# An antibody Fv against a Hyphomicrobiales acyl-CoA thioester hydrolase

The starting design was an antibody Fv whose two chains sat side by side on an acyl-CoA thioester hydrolase from Hyphomicrobiales. Residues are numbered sequentially along each chain, not by an antibody convention.

Target sequence: MNDPLGGRMDGVRHIMTLRIYYEDTDFSGAVYHASYLRFLERARTEILRAIGFDHRHLYETKREGFVVRRMTIDYLKPARMDDVVAVVTSAESVKAASLVLRQTVVRDGETLVTALAQCAYLRHGRPARMPERMRREMMRTE

Starting design: VH: QVQLKQSGPGLVQPSQSLSITCTVSGFSLSKKGFHWVRQSPGKGLEWLGVIKSRGTSLYNTPFTSRLSINKDNSKSQVFFKMNSLQSNDTAIYYCARLVITDSREENYWGQGTLVTVSA VL: DILLTQSPVILSVSPGERVSFSCRASQSIDNSLHWYQQRTNGSPRLLIKYASQSFSGIPSRFSGSGSGTDFTLSINSVESEDIADYYCQQVYELPLTFGAGTKLELK

Here is the predicted structure of the unmutated complex.
Amino acid sequence: MNDPLGGRMDGVRHIMTLRIYYEDTDFSGAVYHASYLRFLERARTEILRAIGFDHRHLYETKREGFVVRRMTIDYLKPARMDDVVAVVTSAESVKAASLVLRQTVVRDGETLVTALAQCAYLRHGRPARMPERMRREMMRTE
Amino acid sequence: QVQLKQSGPGLVQPSQSLSITCTVSGFSLSKKGFHWVRQSPGKGLEWLGVIKSRGTSLYNTPFTSRLSINKDNSKSQVFFKMNSLQSNDTAIYYCARLVITDSREENYWGQGTLVTVSA
Amino acid sequence: DILLTQSPVILSVSPGERVSFSCRASQSIDNSLHWYQQRTNGSPRLLIKYASQSFSGIPSRFSGSGSGTDFTLSINSVESEDIADYYCQQVYELPLTFGAGTKLELK
């Protein structure tokens, strides 16, 4: 794998490659449906990092961060042990204090999972406006 | 010199589909985002959606079920298709480059396409 | 969605007068507000970006000010070619939205 640890930006979308390990699978030999939530969360963390923001700094300095209010997930095809997949993340909706991210898990151009993550930005546990540069980066179309 | 040239005016019967082609010259299409905006007497200027540089499209919520925006980089064309037109869809439709996140982005509008939805 | 309210609906002025157009946003949009001119039978033309940024090709008589929720476009000496409709547009969030416009006419 020659990609950076956290993936890369490809225009306005983020791509993070990962390998499926035994711990990600269930008795059927396919990735357990809940395991995808962890892959998607890592990708959401890494798109923020790729645009210059990290969860630890935001929390420790400002008590700010995202929470997921809703996840909508469609499981279309299974992934299995040793598969190499990519999580592709892009903004679907950007508001002052909320963000909807479209996330797909793909294998060799084939879509395995699609998801929408509805996120709220918080400060001290209450809705707050995200930093201006963060909002602008998520709004980009090119 | 940059130009966004749209296909000609349209008369559309109710429940039919609208197709508009925006041909781009003076720019490479592959690294650019393109927007569609319509203008009607009842609702004024209304943003319909965007196709981003890598080909993903976003639509204004009322149009998500019936609007499709696509592009062909090799032909320098952006395609607008909207289904199930009704009389209140009568408007001038524009393709445009808009300034959204960076002041260095450029603003160009097509000449507009008048679309009339007959009774 | 962010509502932009433009006032007045119509401005009637004499050549050479200073005129101001108002746009109020339903929530703070920082400086993410653009102004457009649209002449009869023409496409919108960008005049001012990010509330106050001018650029090459736009006459210096046009200026913009404001931030947050209240924004103003000004023409310091109106010329006959300025007869047009003027619109504000917010680019703070999606969907992008426009004001209903202010018509400028000469007496």

The heavy chain gathered around the target's last residues, Thr141 and Glu142, and reached across to Asp10, Val12 and Glu92. The light chain faced the target's Lys95, Ala96, Arg129 and Arg135. All structures and outcomes here came from prediction, with no affinity measured. Each trial made one swap in the current lead, the best design up to that point.

## Around the target's C-terminal end

The first trial, heavy K32R, was predicted to bind far worse. Lys32, in CDR-H1, had only grazed the target's Glu142, and with arginine the calculation found no reliable placement for the antibody. The charge was unchanged, so the broader guanidinium group may have fitted poorly, though the contacts did not show why.

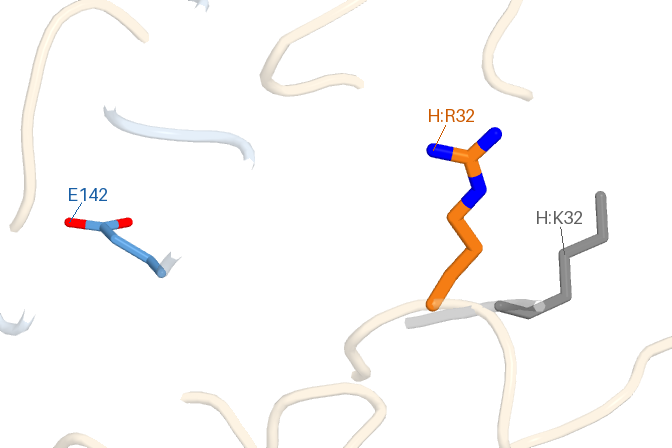
Heavy K32R beside the target's Glu142, with the old side chain gray, the new one orange and target residues blue. Only one of the repeated predictions is pictured each time, with dashes for its possible hydrogen bonds; the text counts only contacts that most of the models share.

Light V91L was also strongly disfavored by the calculation. Val91, in CDR-L3, lay at the fringe of the target's Arg135 and Met139, and the leucine variant could not be placed with confidence. The compact valine may have mattered more for the shape of its loop than for direct contact.

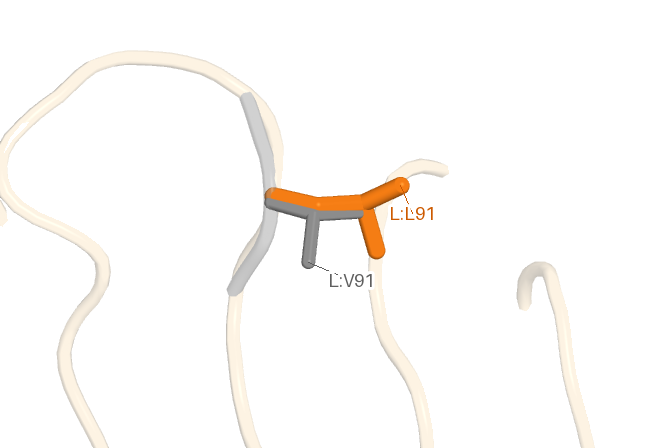
Light V91L laid onto the earlier design's pose, with no target residue near enough to be drawn.

With heavy R97F, the modelled interaction got weaker. Arg97, in CDR-H3, had formed a salt bridge with the target's Glu142, whereas the uncharged phenylalanine found no lasting partner. Heavy Ser53 gained a hydrogen bond to Glu142, but heavy Gly33 lost one, and the light chain lost polar links to the target's Lys95 and Ala96. The acidic terminus appeared to need its positive partner.

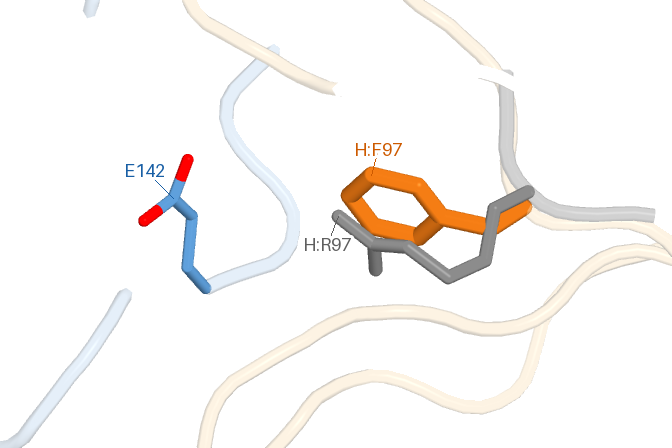
Heavy R97F and the target's Glu142.

Light L94R reduced predicted binding. Leu94, in CDR-L3, had rested against the target's Met139. Arginine kept the backbone hydrogen bond to the target's Lys95 but left the methionine for a salt bridge with Glu142. Although other contacts formed, heavy Gly33, Val50 and Lys52 lost their links to Glu142, Thr141 and Val12, respectively. The extra ion pair apparently did not repay the disturbed packing.

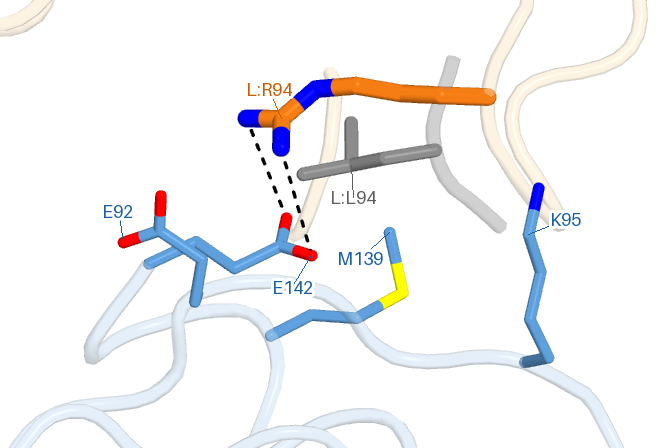
Light L94R among the target's Glu92, Lys95, Met139 and Glu142.

Heavy V50Y was expected to be a much weaker binder. Val50, in CDR-H2, had nestled against the target's Thr141, and tyrosine left the complex without a dependable arrangement. Its ring was probably too large for that space.

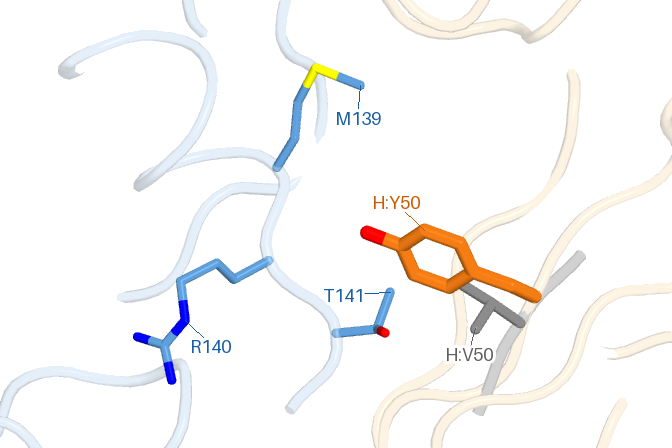
Heavy V50Y near the target's Met139, Arg140 and Thr141.

Predicted binding fell sharply with heavy I100T. Ile100, in CDR-H3, had only brushed the target's Met139, yet the smaller, more polar threonine gave no convincing complex. So slight a contact did not explain the loss.

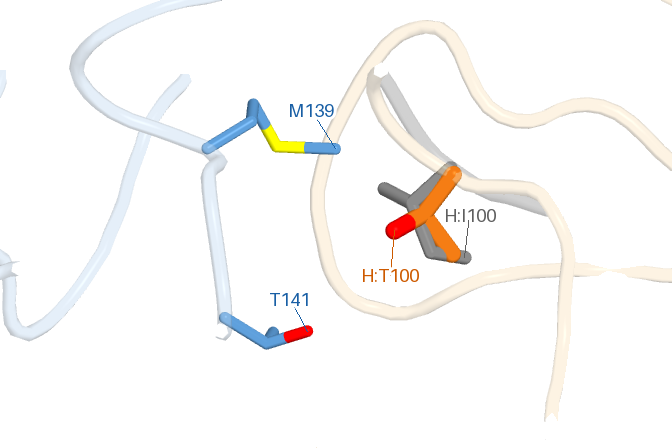
Heavy I100T laid onto the earlier design's pose, with the target's Met139 and Thr141.

Heavy I100W was likewise predicted to bind far worse. Tryptophan offered more nonpolar surface near the target's Met139, but again no reliable placement emerged. Since both a smaller and a larger residue fared badly, isoleucine's particular shape may have supported the loop.

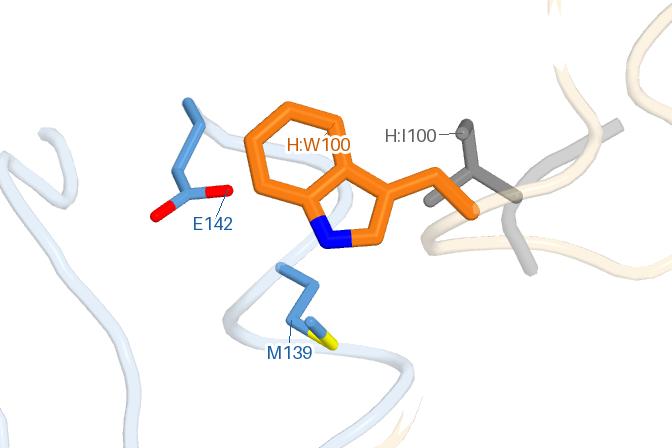
Heavy I100W near the target's Met139 and Glu142.

Heavy E105R left predicted binding essentially unchanged. Glu105, in CDR-H3, had sat close to the like charge of the target's Glu142, while arginine made no persistent contact. Neighboring heavy Arg104 gained a salt bridge to Glu142, and light Ser32 a hydrogen bond to the target's Arg135. These brought no net benefit, so the starting design remained the current lead.

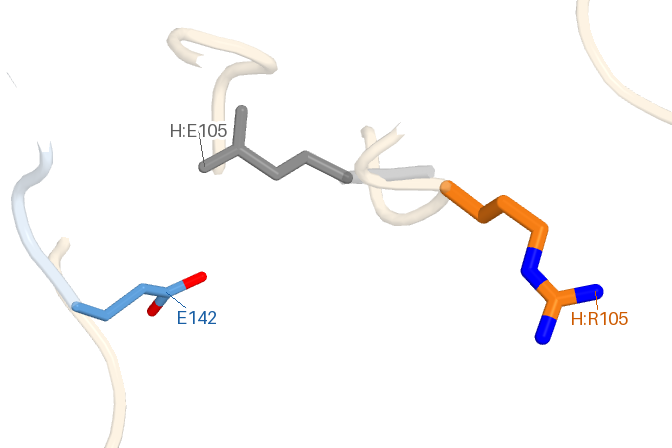
Heavy E105R and the target's Glu142.

## The heavy chain's first and second loops

Heavy R54G improved predicted binding and became the current lead. Arg54, in CDR-H2, had lain against the target's Asp10 and Gly11, forming a salt bridge with the aspartate. Glycine gave up these contacts and added none, so the contacts did not account for the gain. Exposed salt bridges are often worth little, and glycine may have let the loop turn more easily.

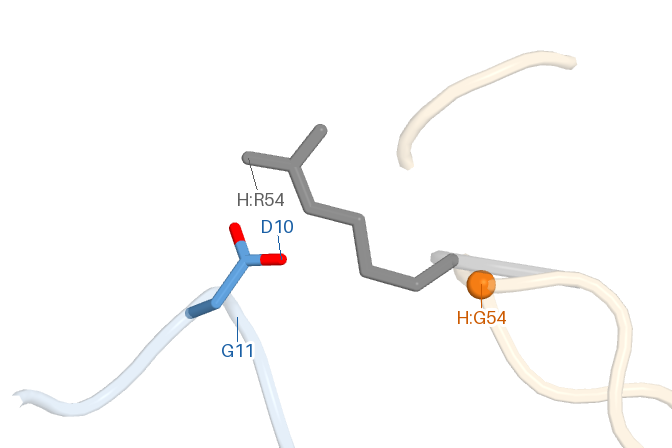
Heavy R54G beside the target's Asp10 and Gly11.

The modelled interaction got stronger again with heavy G33A, which was carried forward alongside R54G. Gly33, in CDR-H1, had offered only a backbone hydrogen bond to the target's Glu142. Alanine kept that bond and added packing against Thr141 and Glu142, suggesting that its methyl group filled a small gap. Meanwhile, light Asp30 settled against the target's Glu132, and light Ser32 hydrogen-bonded to Arg135.

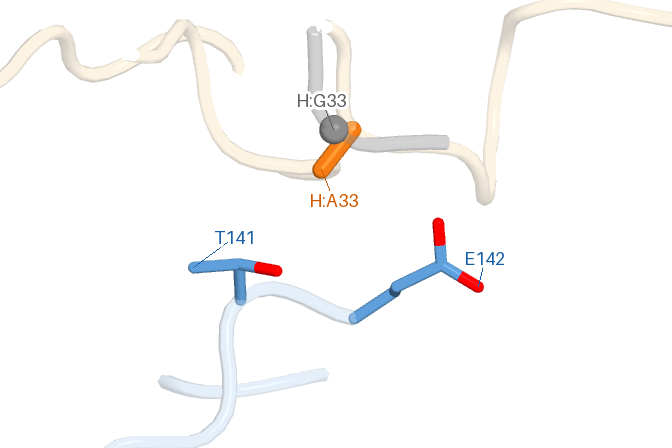
Heavy G33A against the target's Thr141 and Glu142.

## The light chain's first loop

Light S32Q made no real difference to predicted binding and was not kept. Serine's hydrogen bond to the target's Arg135 gave way to glancing contact with Glu132 and Arg135, and light Asp30 lost its packing on Glu132. These contacts with the target's helix therefore seemed dispensable.

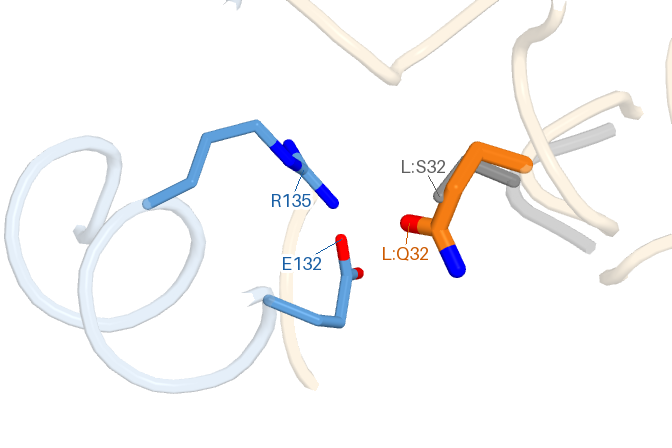
Light S32Q near the target's Glu132 and Arg135.

Predicted binding also stayed level with light D30S, leaving the current lead in place. Asp30 had formed a salt bridge with the target's Arg129 while pressing against the like-charged Glu132. Serine scarcely reached Glu132 and made no salt bridge, so attraction and repulsion may have been removed in similar measure.

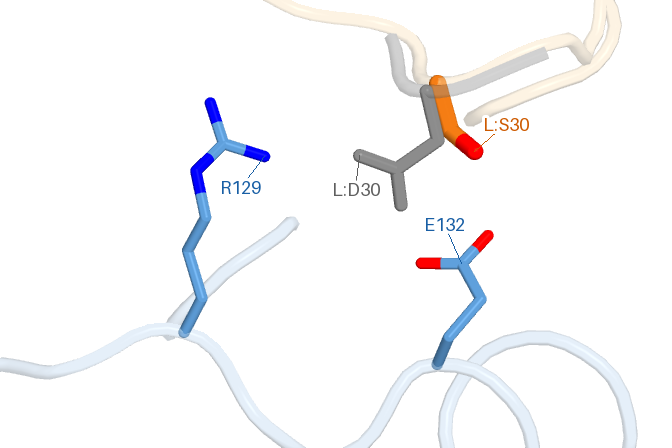
Light D30S with the target's Arg129 and Glu132.

## The target's central strand and its surroundings

Heavy L58A was favored by the calculation and joined R54G and G33A in the current lead. Both leucine and alanine at this CDR-H2 position touched the target's Glu92. With alanine, however, heavy Thr56 packed against the target's Arg13 and Ser90, and the backbone of heavy Tyr59 hydrogen-bonded to Glu92. The shorter side chain probably let the loop approach the strand more closely. The gain came despite the loss of light Asp30's packing on Glu132, light Ser32's bond to Arg135 and light Glu93's salt bridge with Lys95.

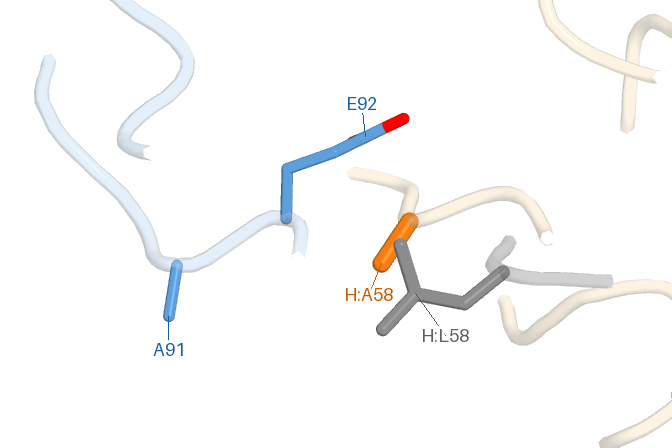
Heavy L58A beside the target's Ala91 and Glu92.

Light E93L was predicted to bind much worse. Glu93, in CDR-L3, had lain along the target's Lys95 and hydrogen-bonded to the backbone of Ala96. Leucine packed against Val94 and Lys95 but could not make that bond. Heavy Thr56 also left the target's Ser90, and light Tyr92 lost its hydrogen bond to Arg129. Because the current lead already lacked Glu93's salt bridge, the bond to the target's backbone was the likelier anchor.

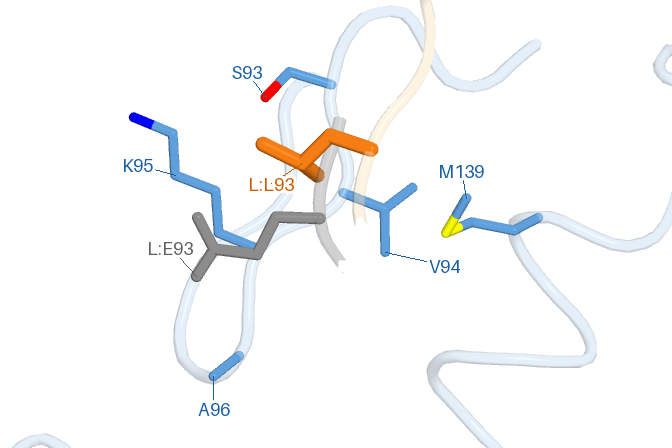
Light E93L among the target's Ser93, Val94, Lys95, Ala96 and Met139.

Heavy K52L brought a large drop in predicted binding. Lys52, in CDR-H2, had packed against the target's Val12 and Thr141 while hydrogen-bonding to the backbone of Ala91. The leucine variant had no trustworthy placement. Lysine's long hydrocarbon stem and polar tip seemed to do two jobs that a shorter, wholly nonpolar residue could not combine.

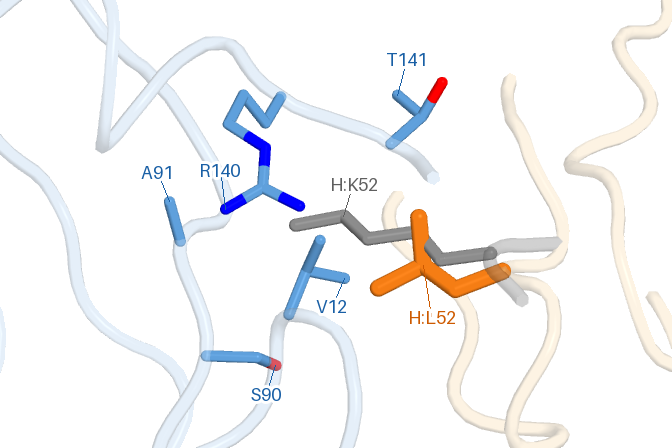
Heavy K52L laid onto the earlier design's pose, with the target's Val12, Ser90, Ala91, Arg140 and Thr141.

With light S28F, predicted binding was about the same, and the swap was not adopted. In the current lead, Ser28 of CDR-L1 only skimmed the target's Arg129, and phenylalanine did no more. Heavy Gly54 gained a backbone hydrogen bond to the target's Arg13, while light Leu94 lost contact with Met139. The ring apparently found little to engage at this edge.

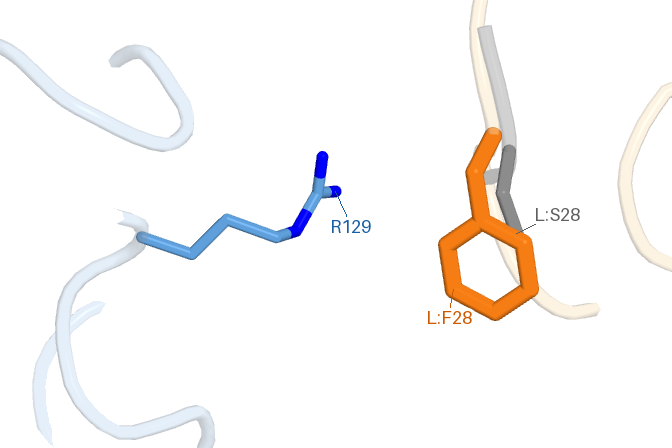
Light S28F near the target's Arg129.

## The interface as a whole

The best design carried heavy G33A/R54G/L58A. It was expected to be a far stronger binder than the starting design, and its interface was predicted with confidence.

Final design: VH: QVQLKQSGPGLVQPSQSLSITCTVSGFSLSKKAFHWVRQSPGKGLEWLGVIKSGGTSAYNTPFTSRLSINKDNSKSQVFFKMNSLQSNDTAIYYCARLVITDSREENYWGQGTLVTVSA VL: DILLTQSPVILSVSPGERVSFSCRASQSIDNSLHWYQQRTNGSPRLLIKYASQSFSGIPSRFSGSGSGTDFTLSINSVESEDIADYYCQQVYELPLTFGAGTKLELK

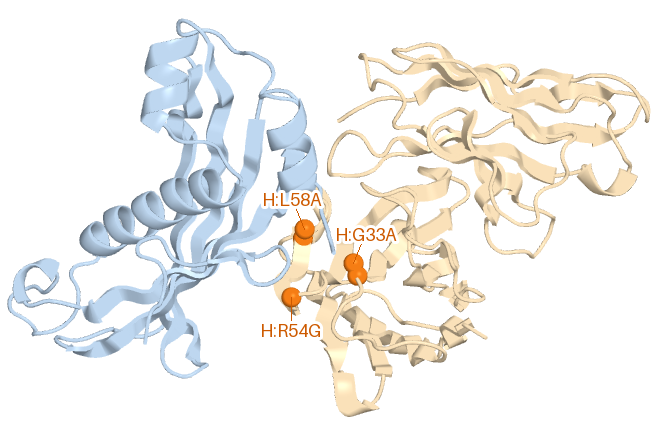
The whole final complex, with the target pale blue, the binder pale orange and side chains that differ from the start as orange spheres.

The predictions favored a close grip on the target's Thr141 and Glu142, using alanine at heavy 33, compact valine at heavy 50 and positively charged arginine at heavy 97. Along the target's Ser90 to Ala96 stretch, they favored side chains able to hydrogen-bond to its backbone, namely heavy Lys52 and light Glu93. Nonpolar light Leu94 suited the surface beside the target's Met139. Small residues were preferred at heavy 54 and 58, the latter apparently letting CDR-H2 lie closer to the strand.

The calculations disfavored bulk at heavy 50, loss of the charge at heavy 97, nonpolar replacements for the two backbone-binding residues, and arginine at light 94. They also favored leaving heavy Lys32, heavy Ile100 and light Val91 alone, however little these touched the target. Light 28, 30 and 32 and heavy 105 tolerated the swaps tried, without benefit. Overall, the predictions rewarded a snug fit and preserved backbone hydrogen bonds more than additional salt bridges.